The target is an Hpt domain-containing protein from Roseibacillus ishigakijimensis.

Target sequence: MTMDDLIDEDYLQSLGGREDEEIGLVLEDFLSGLPDSAHSLRQRLEAGERERVREEAHALKGSARMCGFAAIGNKAAELEEMAAGGQALPEGEQWSEDVVKLGEATQRALR

Starting antibody Fv, each chain numbered sequentially: VH: EVQLQESGPSLVKPSQTLSLTCSVTGVSIKYNLWNWIRKFPGNKFEYMGYINRNGNTNYNPSLKSRISFTRDTSKNQFYLKLNSVTTEDTATYYCAIISEDIWGAGTTVTVSS VL: DVVMTQSPVSLPVSLGDQASISCRSSQSVQLLGKVDLLHWFLQKPGQSPKLLIYKASKRASGVPDRFSGSGSGTDFTFKISRVEAEDLGVYFCFQRIYDPSTFGGGTKLEIK

Backbone model:
Amino acid sequence: MTMDDLIDEDYLQSLGGREDEEIGLVLEDFLSGLPDSAHSLRQRLEAGERERVREEAHALKGSARMCGFAAIGNKAAELEEMAAGGQALPEGEQWSEDVVKLGEATQRALR
Amino acid sequence: EVQLQESGPSLVKPSQTLSLTCSVTGVSIKYNLWNWIRKFPGNKFEYMGYINRNGNTNYNPSLKSRISFTRDTSKNQFYLKLNSVTTEDTATYYCAIISEDIWGAGTTVTVSS
Amino acid sequence: DVVMTQSPVSLPVSLGDQASISCRSSQSVQLLGKVDLLHWFLQKPGQSPKLLIYKASKRASGVPDRFSGSGSGTDFTFKISRVEAEDLGVYFCFQRIYDPSTFGGGTKLEIK
């Protein structure tokens, strides 16, 4: 996974750049909360709560893309699409672990 | 001092291609996002898109089928082409580094038979 | 596209009056509920746009303190406490958080 796959640099630059102190704090706050979002989606996936999965994936997609976090956003968009289209949903544990790993990689790319 | 200056034709006929140049002094176009924006009669602005430091582009979806941006780093210029113009493309066209609040003076293009 | 709706379209004033301009966005321009990425520009007659207010309420460098911005989320207000002749022109709100970037429809500040 390359830097360009993780972070939309042009988008962040258009907002004022990731070196902007206020924007940087928002980006870090999103990443610090990501394990909780992943845990919530894991629980919905394990419970088979398809509409809740769609709703939470949609929210995660939006939040991630607003931060310029392309890989996390795309991961969430994929889940949203699967849930909306009636497709088989992924295993909750593995999906959640994959998202947390993307968050860690994104955190490292911001440094 | 960074300066941007638009140049190109002031009159273009319908169905033709509009070509504009933004000439940049004081900084290399290998840095930043280089934007095109236009203002229609009636004071309505439309963001058209950008070309980035690597030459990659992002276009307003409403224009994507007709627009292209290119650049020449040796001349420190970037360019707009807008195909198949109609009278609705009559506007003042600006190039800008929006994040730095640096704009060209604008060039008015009229599309008319 | 995020629609930015300004009102009024035209604002006639006398010099020294307070002026107030509204901007409403069709979606929140607040980055994750925390930073409002809503900006205000002025275009004076015959000139290029100039940034006055960024992040809803912060004055750009060199901008007099008679200019101010407020609001959050979807509803924003721009104010001039005492209008001067040099303030005449068209004011625009602007967002870049959603692609494509969009401008408000403009408010023309003019002398009665």
């Amino acid at each position: 996974m390359t830097m360009d796959d993780l972070i939309d640099e042009d988008y962040l630059q258009s907002l004022g750049g990731r070196e902007d102190e206020e924007i940087g704090l928002v980006l870090e706050d999103f990443l610090s909360g990501l394990p909780d979002s992943a845990h919530s989606l894991r629980q919905r996936l394990e419970a088979g709560e398809r509409e809740r999965v769609r709703e939470e994936a949609h929210a995660l997609k939006g939040s991630a893309r607003m931060c310029g976090f392309a890989a996390i956003g795309n991961k969430a968009a994929e889940l949203e699409e699967m849930a909306a289209g009636g497709q088989a949903l992924p295993e909750g544990e593995q999906w959640s672990e994959d998202v947390v790993k993307l968050g860690e990689a994104t955190q490292r790319a911001l440094r | 001092e960074v300066q941007l200056q638009e140049s190109g034709p002031s009159l273009v006929k319908p169905s033709q291609t509009l070509s504009l140049t933004c000439s940049v002094t004081g900084v290399s176009i290998k840095y930043n996002l280089w934007n095109w924006i236009r203002k229609f009669p009636g004071n309505k602005f439309e963001y058209m898109g950008y070309i980035n430091r690597n030459g990659n582009t992002n276009y307003n979806p409403s224009l994507k089928s007709r627009i292209s941006f290119t650049r020449d780093t040796s001349k420190n210029q970037f360019y707009l082409k807008l195909n198949s113009v109609t009278t609705e493309d009559t506007a003042t066209y600006y190039c800008a580094i929006i994040s730095e609040d640096i704009w060209g003076a604008g060039t008015t293009v009229t599309v008319s038979s | 596209d995020v629609v930015m709706t300004q009102s009024p379209v035209s604002l006639p004033v006398s010099l020294g009056d307070q002026a107030s301009i509204s901007c409403r966005s069709s979606q929140s321009v607040q980055l994750l509920g925390k930073v409002d990425l809503l900006h205000w520009f002025l275009q004076k007659p015959g000139q290029s746009p100039k940034l006055l207010i960024y992040k809803a309420s912060k004055r750009a460098s060199g901008v007099p303190d008679r200019f101010s911005g407020s609001g959050s989320g979807t509803d924003f207000t721009f104010k001039i406490s005492r209008v001067e002749a040099e303030d005449l022109g068209v004011y625009f709100c602007f967002q870049r958080i959603y692609d494509p970037s969009t401008f408000g429809g403009g408010t023309k500040l003019e002398i009665k």

All structures and binding outcomes here are computed predictions, not measurements.

Problem: What happens when heavy-chain Y50E and N52R, both in CDR-H2, join light-chain L32T in CDR-L1?

Solution: Predicted binding is far weaker, with no reliable pose. Originally, Y50 and N52 hydrogen-bond to target D10, while L32 lies against target V26, F30, S63 and C67. An acid near D10 and a more polar residue on that largely hydrophobic patch could both be costly.

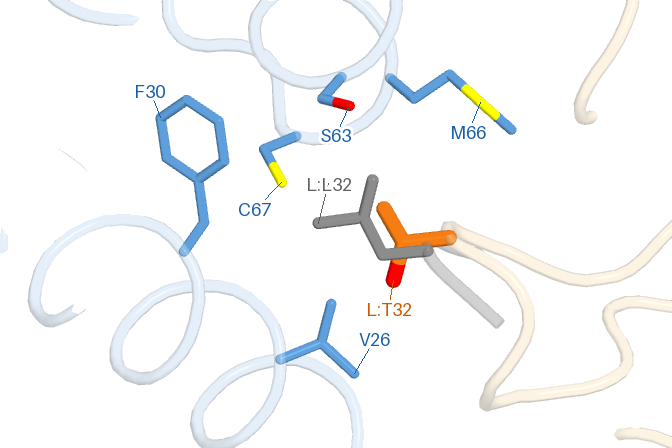
Light-chain L32T near target V26, F30, S63, M66 and C67, with the old side chain gray, the new one orange and target residues blue. These views use one predicted model apiece and draw its polar contacts as dashes; the text goes by what most predictions agree on, which may be fewer bonds.

Problem: How does the start respond to heavy-chain S99W in CDR-H3, light-chain L32E and light-chain K55Q in CDR-L2?

Solution: The modelled interface deteriorates. W99 reaches target S14, L15 and G16, and E32 hydrogen-bonds to target S63 but loses F30. Q55 trades salt bridges with target D20 and E22 for neutral contacts. Heavy-chain N32 and Y50 also lose hydrogen bonds, so the losses seem to outweigh the gains.

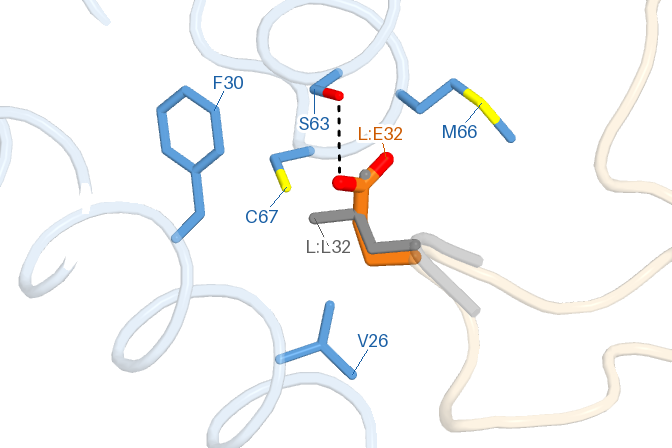
Light-chain L32E beside target V26, F30, S63, M66 and C67.

Problem: What about heavy-chain N32Q in CDR-H1, with light-chain R96W and I97N in CDR-L3?

Solution: The predicted effect is strongly negative. W96 adds a hydrogen bond to target S14, but Q32 loses the one to target Q13. N97 gives up isoleucine's backbone hydrogen bond to target Y11 and only grazes M66. Heavy-chain L33 slips off target Q13 and S14, suggesting a wider shift.

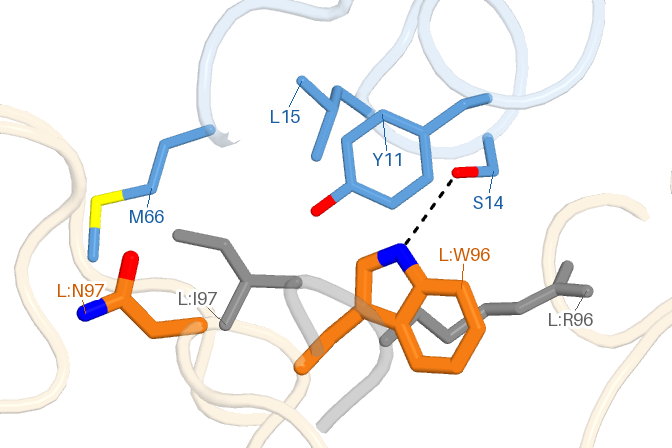
Light-chain R96W and I97N with target Y11, S14, L15 and M66.

Problem: Where do heavy-chain N52H and the light-chain CDR-L1 swaps V35H and L37Y take the design?

Solution: The modelled interface deteriorates sharply, and no trustworthy pose emerges. In the start, N52 bonds to target D10, V35 touches target E22 and L37 touches target L15. Three rings may crowd places that suit smaller side chains.

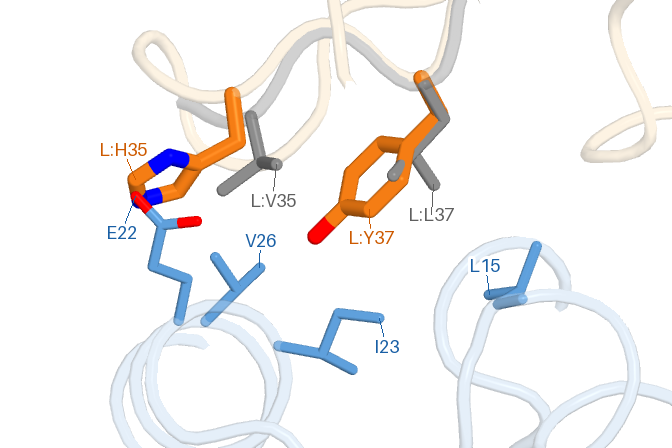
Light-chain V35H and L37Y laid onto the earlier design's pose, near target L15, E22, I23 and V26.

Problem: What follows from heavy-chain L33Y with light-chain K55R and I97F?

Solution: Predicted binding is much weaker, and the pose is uncertain. L33 normally rests on target D10, Q13 and S14, and I97 on target M66. Since R55 preserves the positive charge, the aromatic replacements are plausible suspects, though neither is tested alone.

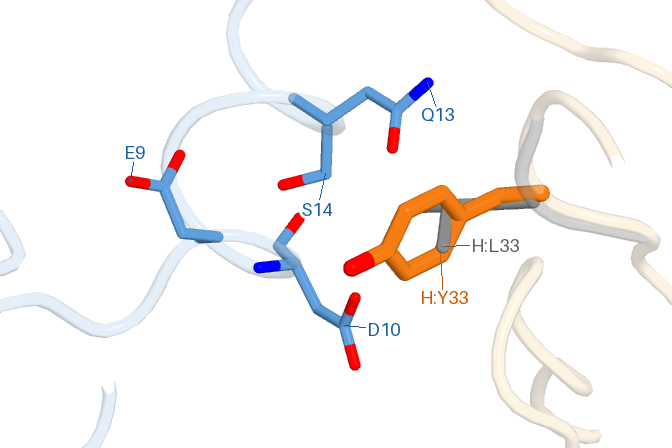
Heavy-chain L33Y laid onto the earlier design's pose, near target E9, D10, Q13 and S14.

Problem: How do heavy-chain N32D, Y50F and R53K fare together?

Solution: The modelled interface improves, and this candidate becomes the current lead, carrying all three swaps forward. D32 keeps the hydrogen bond to target Q13. F50 still packs against target D10, without tyrosine's hydrogen bond, and position 53 makes no lasting contact before or after. These contacts do not explain the gain, but they suggest the hydroxyl is dispensable.

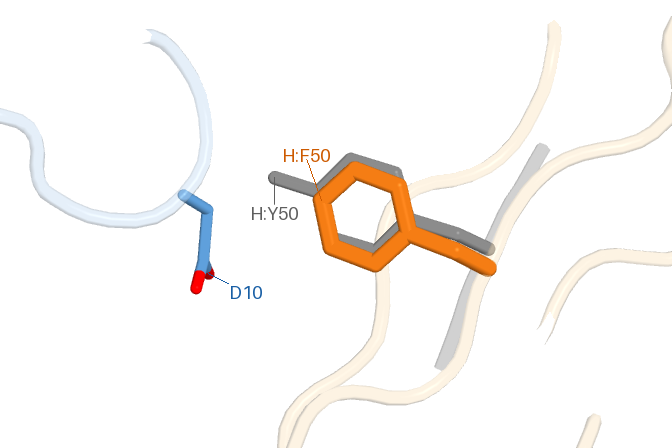
Heavy-chain Y50F next to target D10.

Problem: What do heavy-chain N54K and light-chain L32M and V35I do to the current lead?

Solution: The predicted effect is roughly neutral, so none is retained. K54, in CDR-H2, forms a new salt bridge with target D4, and I35 extends from target E22 to I23 and V26. M32, however, loses target F30 and M66, both touched by leucine in the current lead. Gains and losses may cancel.

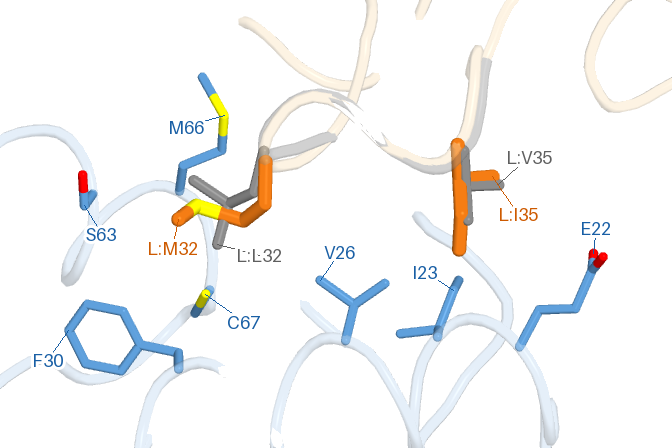
Light-chain L32M and V35I among target E22, I23, V26, F30, S63, M66 and C67.

Problem: And if light-chain L32M comes with light-chain K55G and heavy-chain F50S?

Solution: The predicted effect is heavily negative, leaving no dependable pose. Glycine cannot form lysine's salt bridges with target D20 and E22, and serine removes the ring against target D10. Because M32 also appears in the neutral candidate, these two swaps seem likelier causes.

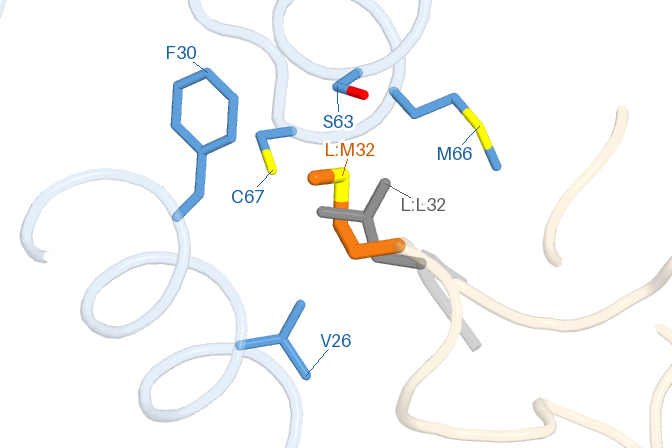
Light-chain L32M with target V26, F30, S63, M66 and C67.

Problem: What comes of light-chain L32V, V35H and I97L?

Solution: Predicted binding is far weaker. The shorter V32 keeps target V26 and M66 but loses F30, S63 and C67. H35 touches only target E22, as valine does, and L97 retains the backbone bond to target Y11 while leaving M66. Thinner hydrophobic packing may account for the drop.

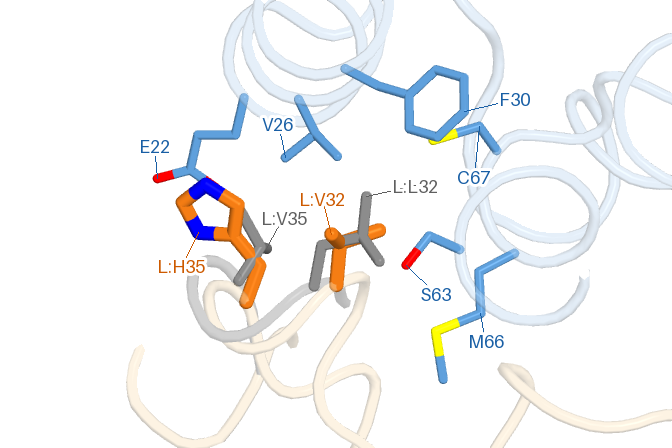
Light-chain L32V and V35H near target E22, V26, F30, S63, M66 and C67.

Problem: Suppose heavy-chain D32N is combined with light-chain L31I, in CDR-L1, and I97N?

Solution: The modelled interface deteriorates greatly. N32 still bonds to target Q13, but I31 loses target I23 while keeping V26 and M66. N97 again forfeits the bond to target Y11 and the packing on M66. Its second appearance in a large loss suggests that a polar side chain fits poorly here.

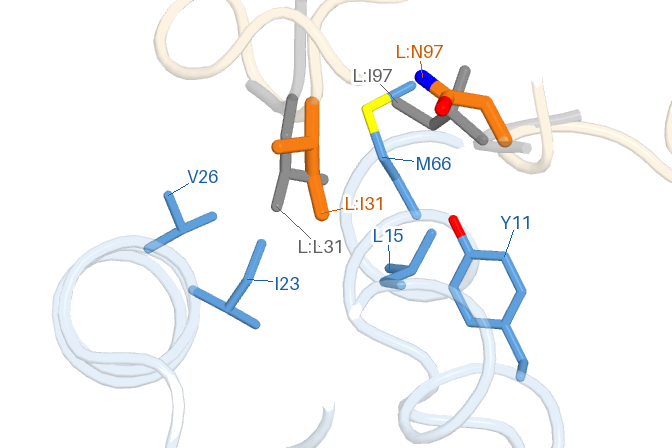
Light-chain L31I and I97N with target Y11, L15, I23, V26 and M66.

Problem: What is the result of light-chain V35I, R96P and I97L?

Solution: Predicted binding is stronger, and all three swaps pass into the current lead. I35 adds target I23 and V26 to its contact with E22. P96 packs against target L15, whereas arginine touches S14, and L97 holds both the Y11 backbone bond and M66. Better nonpolar coverage is a plausible reason. Still, I35 and L97 each appear in an earlier candidate that brings no gain, so the credit belongs to the combination.

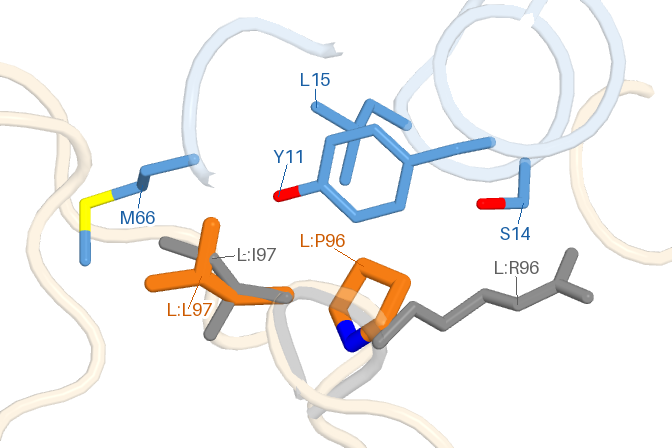
Light-chain I97L and R96P beside target Y11, S14, L15 and M66.

Problem: How does the current lead take heavy-chain N52A with light-chain L32S and K55R?

Solution: The predicted effect is negative. A52 cannot hydrogen-bond to target D10, and little S32 merely brushes the patch that leucine covers. R55 keeps both salt bridges and adds target I23, which apparently cannot compensate. The hydrogen bonds to target Q13 and Y11 also disappear.

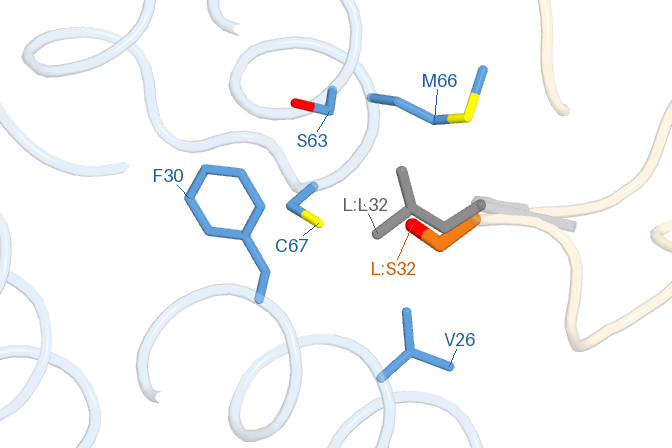
Light-chain L32S near target V26, F30, S63, M66 and C67.

Problem: What do heavy-chain N52I and S99D bring alongside light-chain L31W?

Solution: Predicted binding is much weaker. W31 adds target L15, L27 and a hydrogen bond to the M66 backbone, and D99 bonds to target Q13. Yet I52 loses the hydrogen bond to target D10, heavy-chain D32 loses Q13, and light-chain L32 loses F30. The bulky tryptophan may gain its contacts by displacing its neighbour.

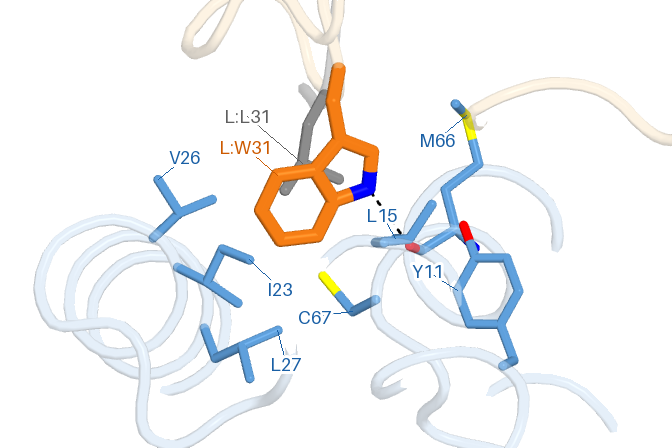
Light-chain L31W among target Y11, L15, I23, V26, L27, M66 and C67.

Problem: What if heavy-chain L33F accompanies light-chain L32P and, in CDR-L3, Y98L?

Solution: The modelled interface deteriorates severely, with no credible placement. In the current lead, L33 lies along target D10, Q13 and S14, while L32 and Y98 both touch target M66. Proline could distort CDR-L1, and an aromatic at heavy-chain 33 may again be too large.

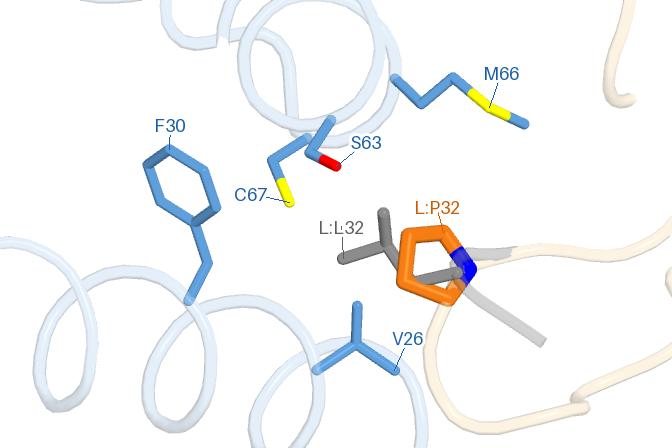
Light-chain L32P with target V26, F30, S63, M66 and C67.

Problem: How do light-chain L32V, K55R and Y98A compare with the current lead?

Solution: Predicted binding is weaker. V32 loses target F30 and C67, A98 no longer reaches target M66, and light-chain L97 loses its bond to target Y11. R55 preserves the salt bridges, so the smaller side chains at 32 and 98 look the more likely cause.

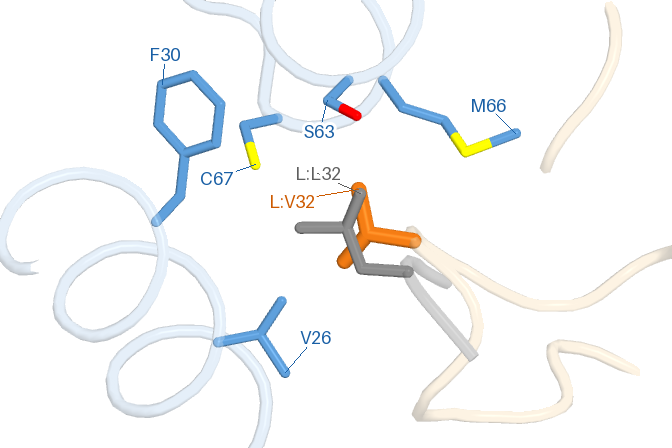
Light-chain L32V beside target V26, F30, S63, M66 and C67.

The best design overall carries heavy-chain N32D, Y50F and R53K with light-chain V35I, R96P and I97L. Its interface is modelled with confidence, and its predicted binding is stronger than the start's.

Its sequence: VH: EVQLQESGPSLVKPSQTLSLTCSVTGVSIKYDLWNWIRKFPGNKFEYMGFINKNGNTNYNPSLKSRISFTRDTSKNQFYLKLNSVTTEDTATYYCAIISEDIWGAGTTVTVSS VL: DVVMTQSPVSLPVSLGDQASISCRSSQSVQLLGKIDLLHWFLQKPGQSPKLLIYKASKRASGVPDRFSGSGSGTDFTFKISRVEAEDLGVYFCFQPLYDPSTFGGGTKLEIK

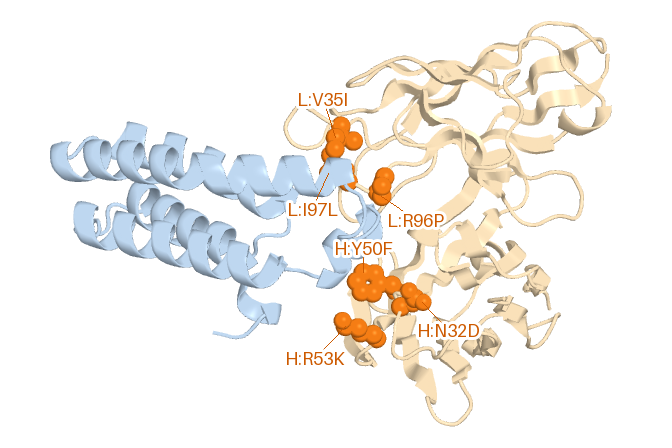
The whole final complex, target pale blue and binder pale orange, with side chains that differ from the start as orange spheres.

For this target, the predictions favor aliphatic light-chain residues over the largely hydrophobic helical surface. L32 covers target V26, F30, S63, M66 and C67, and no candidate replacing it improves. L31 and I35 share target I23 and V26, while L37 and P96 meet L15. L97 and Y98 touch M66, with L97 also making the backbone bond to Y11. Positive charge suits the acidic residues nearby: light-chain K34 pairs with target D29, K55 with D20 and E22, and K58 with E22.

On the heavy chain, the predictions favor a short hydrogen-bonding D32 at target Q13, leucine at 33 along D10, Q13 and S14, and F50 and N52 against D10.

They disfavor shrunken or polar residues at light-chain 32, asparagine at light-chain 97, loss of charge at light-chain 55, and rings at light-chain 35 or heavy-chain 33. Each of these lessons is inferred from swaps made in groups, where new contacts often fail to make up for disturbing established ones.